# Mutating an antibody Fv against a BON domain protein

The target was a BON domain-containing protein from Alphaproteobacteria, possibly just one domain of it. The site spanned a lysine-bearing helical face and a neighbouring acidic loop.

Target sequence: MDNITSKVGDAISDTTITTKIKAKLAADSIASAYNISVETNQGVVTVSGKAPNQEAVDRTINIVKDTDGVREVKNNLTIQD

Starting Fv: VH: QVQLQESGPGLVKPSQTLSLSCTVSGGSVTDGRFRWSWIRQYPGKGLEWIGYIRYGISENYNPSLKSRITISQHTSENQFSLKLNSVTVADTAVYYCARKPVGGPPAGGFDIWGQGTMVTVSS VL: QSVLTQPPSASGSPGQSVTISCTGTSSDDGGFPEASWYQHHPGKAPKLIISEDSKRPSGVPDRFSGSKSGNTASLTVSGLQAEDEAEYYCSSTDLLEYSVFGGGTKLTVL

In silico complex, binder last:
């Protein structure tokens, strides 16, 4: 059996996905205002942090969703008391 | 089979607003798997990406044009539109609408394009 | 925003092979993560011929092939035919998800 190697036309790497997400969050005026942790595993992105309000949560999640290679977003953001 | 068709005026005067529509058939503009996009080609030059709208999620615009662009969806007509304010001769181009899949398979390039519409900016 | 540089022209005789390069020249390494290629005949819509560096969509002849190594993507057209005379554009998406196109290469079949 052939060893499984990277396929021609493989999905965008997790490192590339994370780098794009971090760049996009840093460029956004709302998402850049608080600390956001991003971890990507096989296109599944876990987003954590204490957001100032629901608007910041929604915007952050939409930025992550609209990133090439993202298959699923796990929203672990909480709203700061 | 999904098809895209541009429509709008072929001639626009400087300082006016260019308005174009793209009609989607065989698919839906509300399909969030796709970035519904505008691209243009200035005569004798290459392709320039203008921006996209993704239903219910995002809009993204070429930063050199962002202050003048509005991309909107008109879901009852199954269309999306481009407005470009304050046009000059430099905005003379063939304008294309296109779609690009996002995330998951198939991911890739702009897989379906309209045939293009020529817009001339002239007095 | 990334810049993609292509030669402005290329040529070959029928039956030969031609390779068109596309090099990312952004200020950041890694601003060119994947390449797609478009064939554009004047008066027609651009047509996607390669995506994800080397993937051919259904209906694209296998004489079109793509590859990418580091910051340079290549499109090879083998077995040149008269209908291959067209403009060819590479494209990618940068870190902020802005799409960018190369300047285009006018391929002439001699």
């Amino acid at each position: 059996m052939d060893n499984i190697t990277s396929k021609v036309g493989d999905a965008i790497s997790d490192t590339t996905i994370t780098t794009k997400i971090k760049a996009k969050l840093a460029a956004d005026s709302i998402a850049s205002a608080y600390n956001i942790s991003v971890e990507t595993n096989q296109g599944v992105v876990t987003v954590s942090g204490k957001a100032p309000n629901q608007e910041a949560v929604d915007r952050t999640i939409n930025i992550v969703k609209d990133t090439d290679g993202v298959r699923e977003v796990k929203n672990n953001l909480t709203i700061q008391d | 089979q999904v098809q895209l068709q541009e429509s709008g005026p072929g001639l626009v005067k400087p300082s006016q607003t260019l308005s174009l529509s793209c009609t989607v058939s065989g698919g839906s503009v509300t399909d969030g798997r796709f970035r519904w996009s505008w691209i243009r080609q200035y005569p004798g030059k290459g392709l320039e990406w203008i921006g996209y709208i993704r239903y219910g999620i995002s809009e993204n615009y070429n930063p050199s044009l962002k202050s003048r662009i509005t991309i909107s969806q008109h879901t009852s007509e199954n269309q999306f539109s481009l407005k470009l304010n304050s046009v000059t001769v430099a905005d003379t181009a063939v304008y294309y609408c296109a779609r690009k899949p996002v995330g998951g398979p198939p991911a890739g390039g702009f897989d379906i394009w309209g045939q293009g519409t020529m817009v001339t900016v002239s007095s | 925003q990334s810049v993609l540089t292509q030669p402005p022209s290329a040529s070959g005789s029928p039956g030969q092979s031609v390779t068109i390069s596309c090099t990312g020249t952004s200020s950041d390494d890694g601003g060119f993560p994947e390449a797609s290629w478009y064939q554009h005949h004047p008066g027609k819509a651009p047509k996607l011929i390669i995506s994800e560096d080397s993937k051919r969509p259904s209906g694209v002849p296998d004489r079109f092939s793509g590859s990418k190594s580091g910051n340079t993507a290549s499109l090879t057209v083998s077995g040149l035919q008269a209908e291959d005379e067209a403009e060819y554009y590479c494209s990618s998406t940068d870190l902020l998800e802005y799409s960018v196109f190369g300047g285009g290469t006018k391929l002439t079949v001699l």

Every structure and effect described here was computed from a predicted interface, and none was measured. Numbering runs sequentially along each chain. Antibody residues are labelled VH or VL, and unlabelled residues belong to the target.

At the start, VH Arg35 and CDR-H2 gathered around Asp66 and Asp68 in the loop, while CDR-L3 lay against Thr19, Lys20, Ala23 and Lys24 on the helix. Each round mutated the best design so far, the incumbent, and was compared with it.

## Round 1: VH 105

The first mutation put glycine in place of VH Pro105, a CDR-H3 residue with no consistent target contact. Compared with the starting design, it was predicted to enhance affinity, and it was kept.

The glycine only grazed Ile12 and Gly69, but VH Gly103 gained a main-chain hydrogen bond with Gly69, and the VL Asp94 backbone bonded to Lys20. Removing the proline ring probably freed CDR-H3 to settle against the target loop.

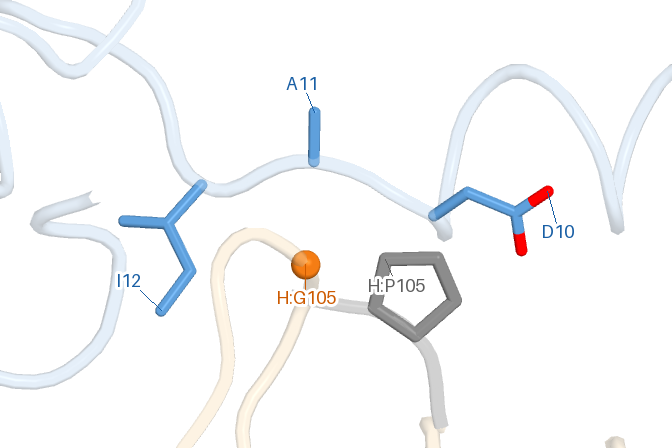
Glycine in place of VH Pro105 near Asp10, Ala11 and Ile12, with the old binder laid onto the new pose (old side chain gray, new residue orange, target blue). Dashes in these pictures mark polar contacts in a single prediction; the text counts only contacts that most of the models share.

## Round 2: VH 102 and VL 31

Threonine went in place of VH Val102, which brushed Asp68, and aspartate in place of VL Gly31, which made no regular contact. Evaluated together, they helped predicted binding, and both entered the incumbent.

VH Thr102 hydrogen-bonded to Asp68, and VH Gly104 paired its backbone with that of Val70. VL Asp31 stayed clear of the target. A hydroxyl on a valine-sized side chain plausibly suits a neighbouring carboxylate, though neither mutation was tested alone.

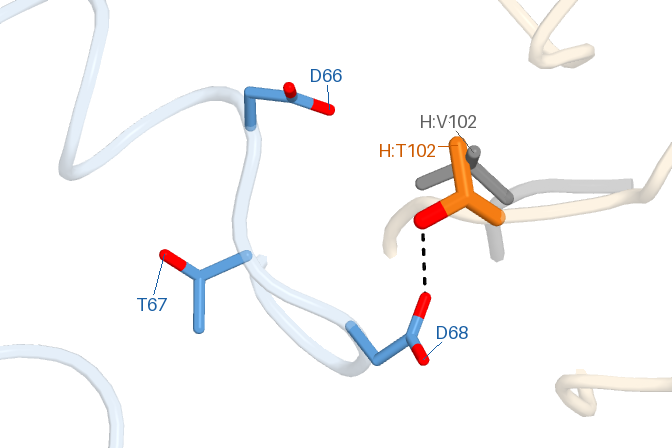
Threonine in place of VH Val102, with Asp66, Thr67 and Asp68.

## Round 3: VH 35 and VL 30

Lysine in place of VH Arg35 was paired with leucine in place of VL Gly30, which had no lasting contact. The arginine, in CDR-H1 and close to the similarly charged Lys24, formed salt bridges with Asp66 and Asp68 and bonded to the Asp66 backbone. The variant showed a large loss in predicted affinity.

The lysine held only Asp68, while the leucine rested on Thr19. Losing Asp66 was a likely cause, but this pair could not settle it.

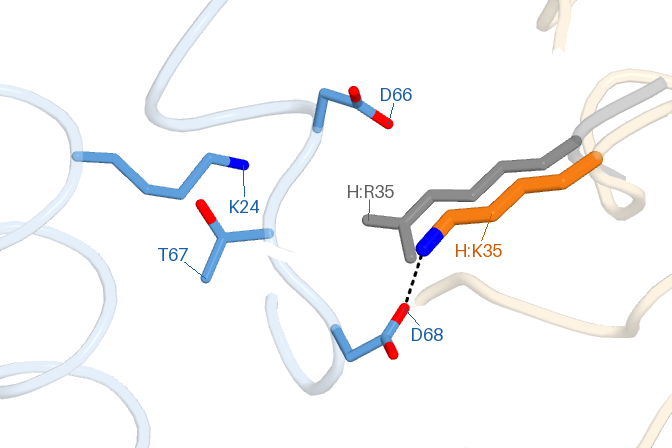
Lysine in place of VH Arg35, with Lys24, Asp66, Thr67 and Asp68.

## Round 4: VH 35

Lysine in place of VH Arg35, the residue bridging Asp66 and Asp68, was next tried alone. Against the incumbent, it was predicted to reduce affinity sharply.

Again the lysine reached only Asp68, and a new salt bridge from VH Lys100 to that aspartate did not compensate. Charge alone was evidently insufficient: arginine's broad guanidinium group can probably span both carboxylates and a backbone carbonyl in a way that a single amine cannot.

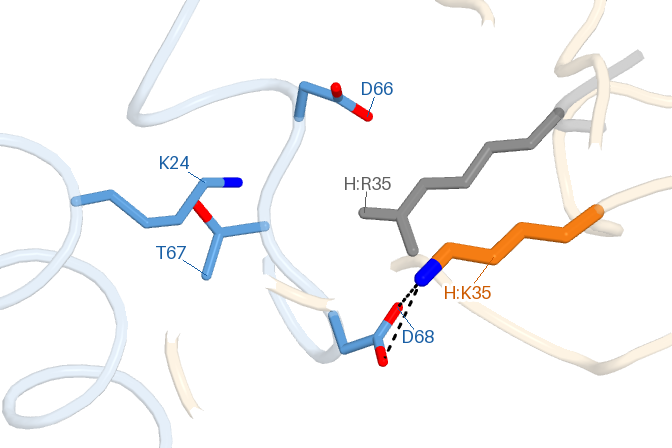
The lone mutation, lysine in place of VH Arg35, beside Lys24, Asp66 and Asp68.

## Round 5: VH 103 and VL 93

This round put phenylalanine in place of VH Gly103, the backbone partner of Gly69, and alanine in place of VL Thr93, which lightly touched Lys20. The pair hurt modelled binding.

The Fv moved, the phenylalanine merely skimmed Gly69, and the alanine lost contact. The bonds from VH Thr102 to Asp68 and from VH Gly104 to Val70 also disappeared. A bulky ring may have prevented the main chains from approaching, although the alanine could have contributed.

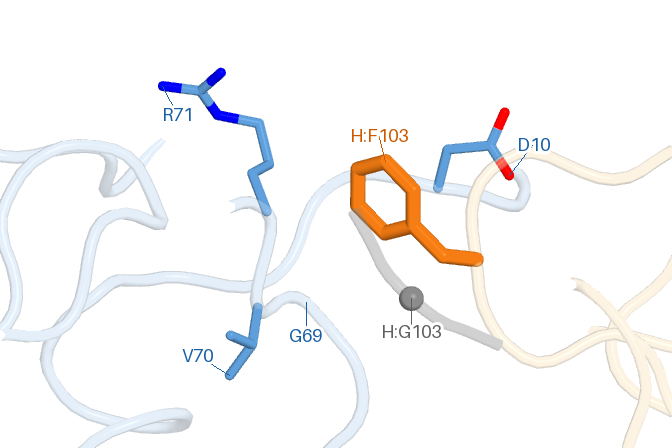
Phenylalanine in place of VH Gly103, with Asp10, Gly69, Val70 and Arg71.

## Round 6: VH 104 and VL 95

Threonine went in place of VH Gly104, whose backbone bonded to Val70, and valine in place of VL Leu95, which lay against Thr19, Lys20 and Ala23. The result was a steep loss in computed affinity.

The threonine leaned on Gly69 and Arg71 without the Val70 bond, and the valine made only glancing contact with the helix. Either could explain the loss, since β-branching restricts the backbone and valine has less reach than leucine.

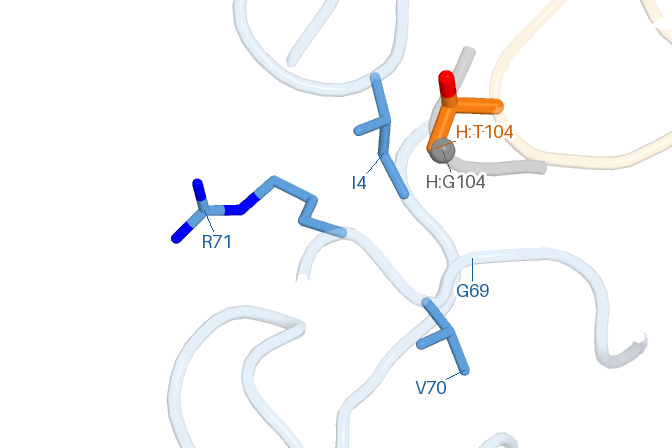
Threonine in place of VH Gly104, with Gly69, Val70 and Arg71.

## Round 7: VH 107 and VL 95

Serine in place of VH Ala107, which grazed Ile12 and Asp68, accompanied tyrosine in place of the helix-facing VL Leu95. Relative to the incumbent, the pair was predicted to reduce affinity greatly.

The serine made no consistent contact. The tyrosine lay along Thr16, Thr19 and Lys20 but left Ala23, and VL Glu97 lost packing against Lys20 and Thr67. The ring may have fitted the helix poorly, though the two effects were not separated here.

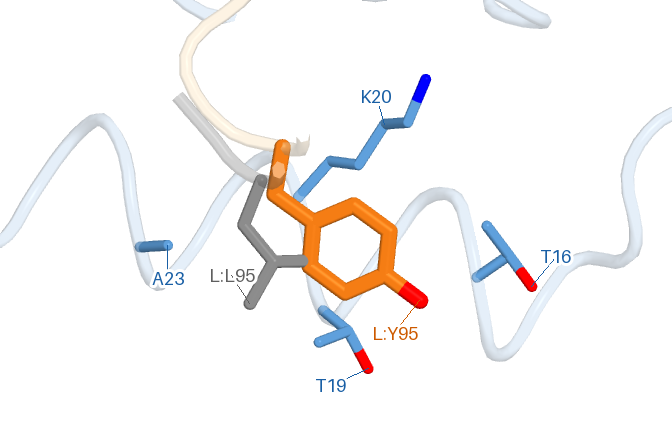
Tyrosine in place of VL Leu95, with Thr16, Thr19, Lys20 and Ala23.

## Round 8: VH 100 and VL 97

Arginine went in place of VH Lys100, by now only just touching Asp68, and tryptophan in place of VL Glu97. The glutamate formed salt bridges with Lys20 and Lys24, lay against Thr67 and Asp68, and bonded to the Asp68 backbone despite their shared charge. Together the mutations badly hurt predicted binding.

The complex could not be modelled reliably, so new contacts were unknown. A large neutral ring seems ill suited to sitting between lysines, but the arginine could not be excluded as a cause.

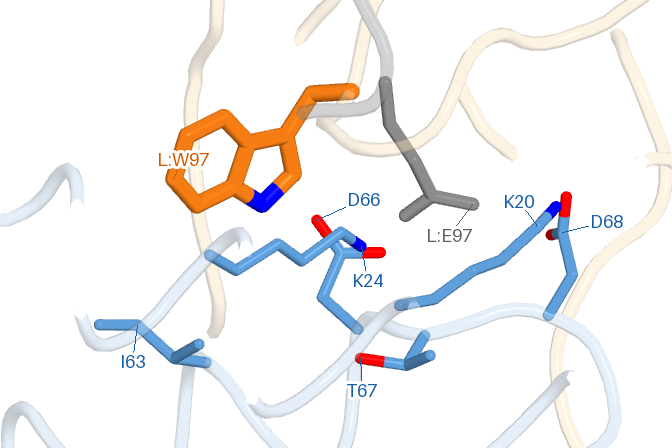
Tryptophan in place of VL Glu97, with Lys20, Lys24, Thr67 and Asp68.

## Round 9: VH 57 and VH 100

Serine went in place of VH Ile57, which covered Asn62 and Asp66 and bonded to Asn62 through its backbone, and alanine in place of VH Lys100, at the edge of Asp68. The variant suffered a large loss in expected affinity.

The Fv repositioned, with the serine bonding to the Asp66 backbone and the alanine out of contact. VH Arg35 lost Asp68, and VH Ser58 lost Asp66. Removing either the isoleucine's bulk or the lysine's charge might have unsettled this network.

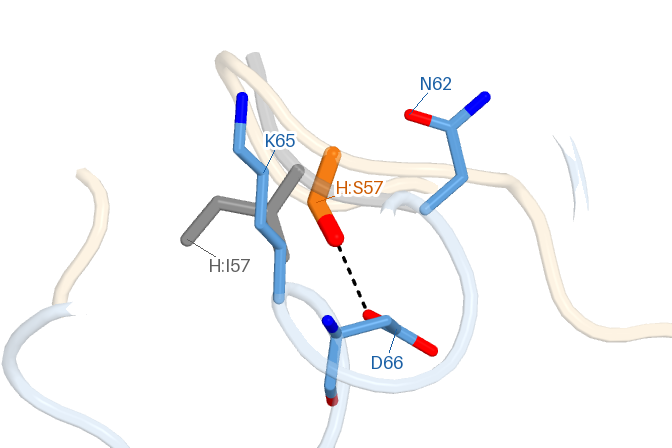
Serine in place of VH Ile57 near Asn62, Lys65 and Asp66, with the old binder laid onto the new pose.

## Round 10: VH 54

Histidine went in place of VH Arg54, a CDR-H2 residue that formed a salt bridge with Asp66 and bonded to the Lys65 backbone. Compared with the incumbent, it was predicted to reduce affinity.

The histidine sat against Asp66 and hydrogen-bonded to it, and VH Ile57 picked up Lys65, but VL Glu97 lost packing with Lys20 and Asp68. In this background, the new contacts apparently did not repay those given up.

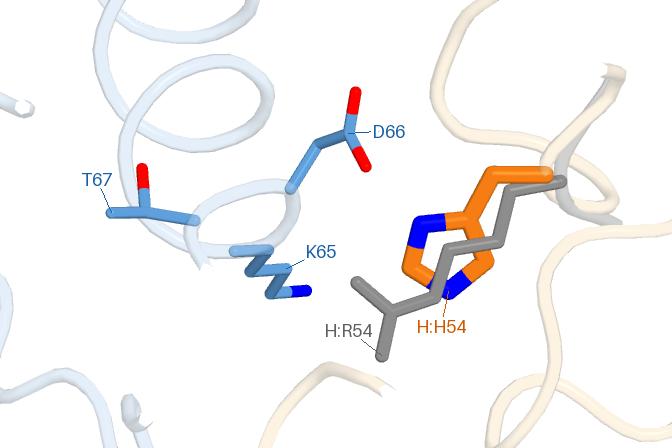
Histidine in place of VH Arg54, with Lys65, Asp66 and Thr67.

## Round 11: VH 35 and VH 107

Lysine in place of the aspartate-bridging VH Arg35 returned, now with glycine in place of VH Ala107, which skimmed Ile12 and Asp68. The combination severely hurt modelled binding.

The lysine again held only Asp68, the glycine made no regular contact, and VH Gly104 lost its bond with Val70. Given round 4, the lysine was probably sufficient to account for the drop.

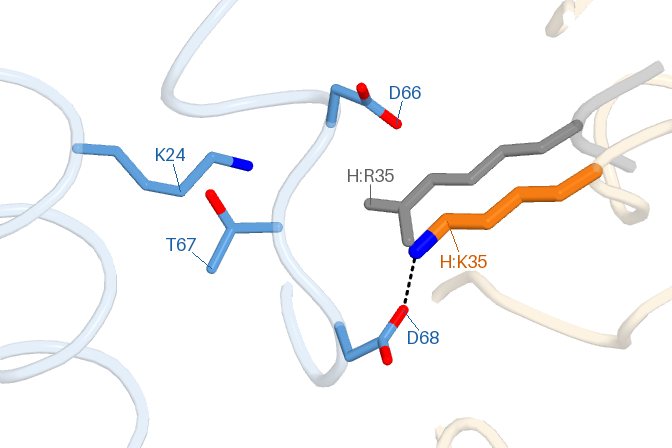
Lysine in place of VH Arg35 in the double mutant, beside Lys24, Asp66 and Asp68.

## Round 12: VH 52 and VL 97

Arginine went in place of VH Tyr52, which lay against Asp66 and hydrogen-bonded to it, and aspartate in place of VL Glu97, the partner of Lys20 and Lys24. The variant gave a large loss in predicted affinity.

The arginine formed a salt bridge with Asp66, but the aspartate engaged neither lysine and sat near the negative Asp66. The Fv shifted, and CDR-H3 lost its bonds to Asp68 and Gly69. Aspartate may simply be too short here, though the arginine's share was unknown.

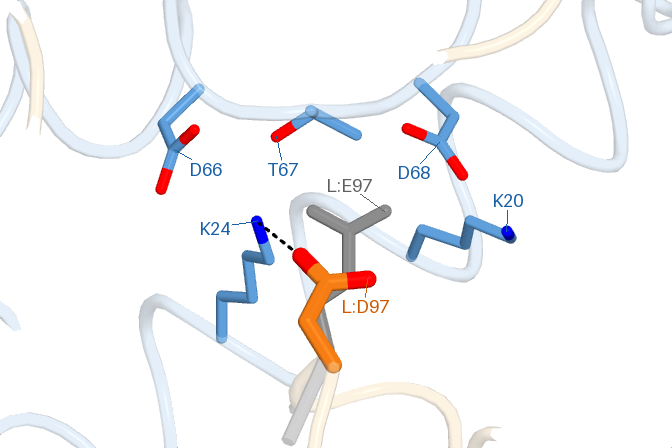
Aspartate in place of VL Glu97, with Lys20, Lys24, Asp66 and Asp68.

## Round 13: VL 97

Serine was tried alone in place of VL Glu97, which linked the helix lysines to Thr67 and Asp68. Against the incumbent, it was predicted to reduce affinity substantially.

The serine made only a hydrogen bond to Lys24. Taken with the tryptophan and aspartate variants, this suggested that the position needed both negative charge and glutamate's length.

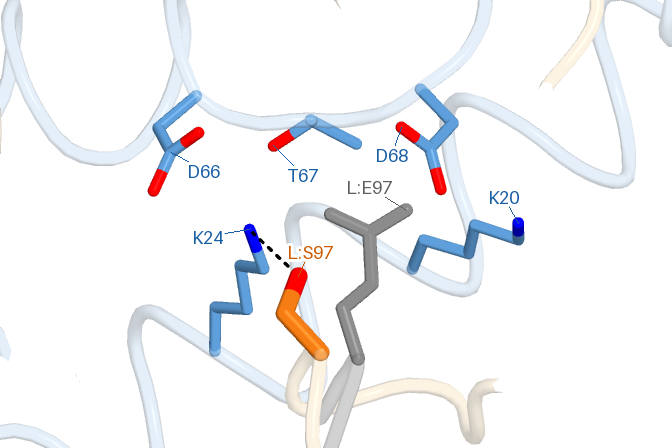
Serine in place of VL Glu97, with Lys20, Lys24, Thr67 and Asp68.

## Round 14: VL 95

Tyrosine in place of VL Leu95, which rested on Thr19, Lys20 and Ala23, was now evaluated by itself. It hurt computed binding by a wide margin.

The ring touched only Lys20, while VL Leu96 lost Ala27 and VH Ile57 lost Asn62. Since the valine variant had also fared poorly, this patch of helix seemed to favor leucine's intermediate size and shape.

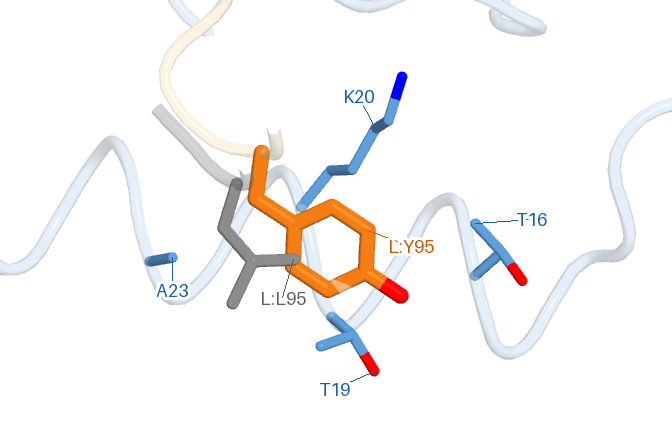
The lone mutation, tyrosine in place of VL Leu95, beside Thr19, Lys20 and Ala23.

## Round 15: VH 54 and VL 93

Histidine in place of VH Arg54, which held Lys65 and Asp66, was combined with histidine in place of VL Thr93, which only brushed Lys20. The variant showed a gain in predicted affinity and became the incumbent.

VL His93 hydrogen-bonded to Lys20. VH His54 engaged Asp66 as in round 10, VH Ile57 again reached Lys65, and VH Asn60 gained a bond to Asp66. Because VH His54 alone had been unfavorable, VL His93 evidently made the difference, perhaps because neutral imidazole can accept a bond from lysine. Whether it needed VH His54 was untested.

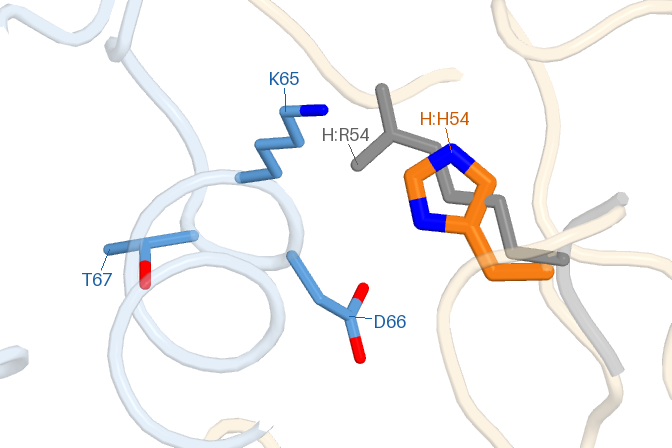
Histidine in place of VH Arg54 in the double mutant, beside Lys65, Asp66 and Thr67.

## Round 16: VL 96

Glycine went in place of VL Leu96, which covered Ala23, Lys24 and Ala27. Compared with the incumbent, it was predicted to reduce affinity drastically.

No trustworthy arrangement of the complex emerged. The leucine had probably supplied an important nonpolar contact with the alanines and the lysine's aliphatic stem, and glycine may also have loosened CDR-L3.

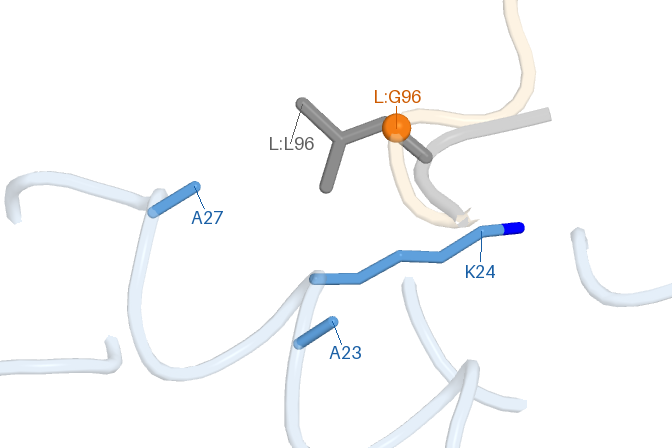
Glycine in place of VL Leu96 near Ala23, Lys24 and Ala27, with the variant laid onto the earlier design's pose.

## The resulting design

The best design was that of round 15, carrying VH His54, VH Thr102, VH Gly105, VL Asp31 and VL His93. Its interface was confidently modelled, and its predicted binding was far better than at the start.

Final Fv: VH: QVQLQESGPGLVKPSQTLSLSCTVSGGSVTDGRFRWSWIRQYPGKGLEWIGYIHYGISENYNPSLKSRITISQHTSENQFSLKLNSVTVADTAVYYCARKPTGGGPAGGFDIWGQGTMVTVSS VL: QSVLTQPPSASGSPGQSVTISCTGTSSDDGDFPEASWYQHHPGKAPKLIISEDSKRPSGVPDRFSGSKSGNTASLTVSGLQAEDEAEYYCSSHDLLEYSVFGGGTKLTVL

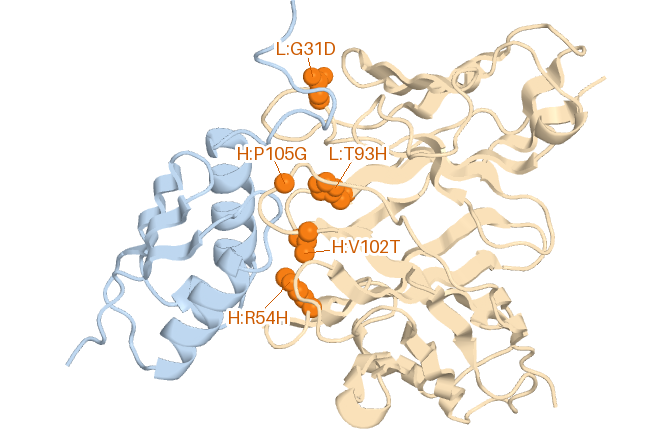
The whole final complex, with the target pale blue, the Fv pale orange and side chains that differ from the start as orange spheres.

## What the target wants

At the acidic loop, the predictions favored arginine at VH 35 to span Asp66 and Asp68. The best design surrounded Asp66 with hydrogen-bonding side chains at VH 52, 54, 58 and 60, beside the nonpolar VH Ile57, and offered Asp68 a small hydroxyl at VH 102. Flexibility at VH 105 was favored, apparently letting the glycines at VH 103 and 104 pair with the backbone of Gly69 and Val70.

On the helix, the predictions favored leucines at VL 95 and 96 over the surface around Ala23, glutamate at VL 97 for Lys20 and Lys24, and, at least alongside VH His54, histidine at VL 93 for Lys20.

They argued against lysine at VH 35, tyrosine at VL 95, glycine at VL 96 and serine at VL 97. Less directly, from paired mutations, they discouraged enlarging the CDR-H3 glycines at VH 103 and 104 or shortening VL Leu95 and VL Glu97. Keeping a charge did not guarantee keeping its contacts, so reach and shape seemed to matter as much.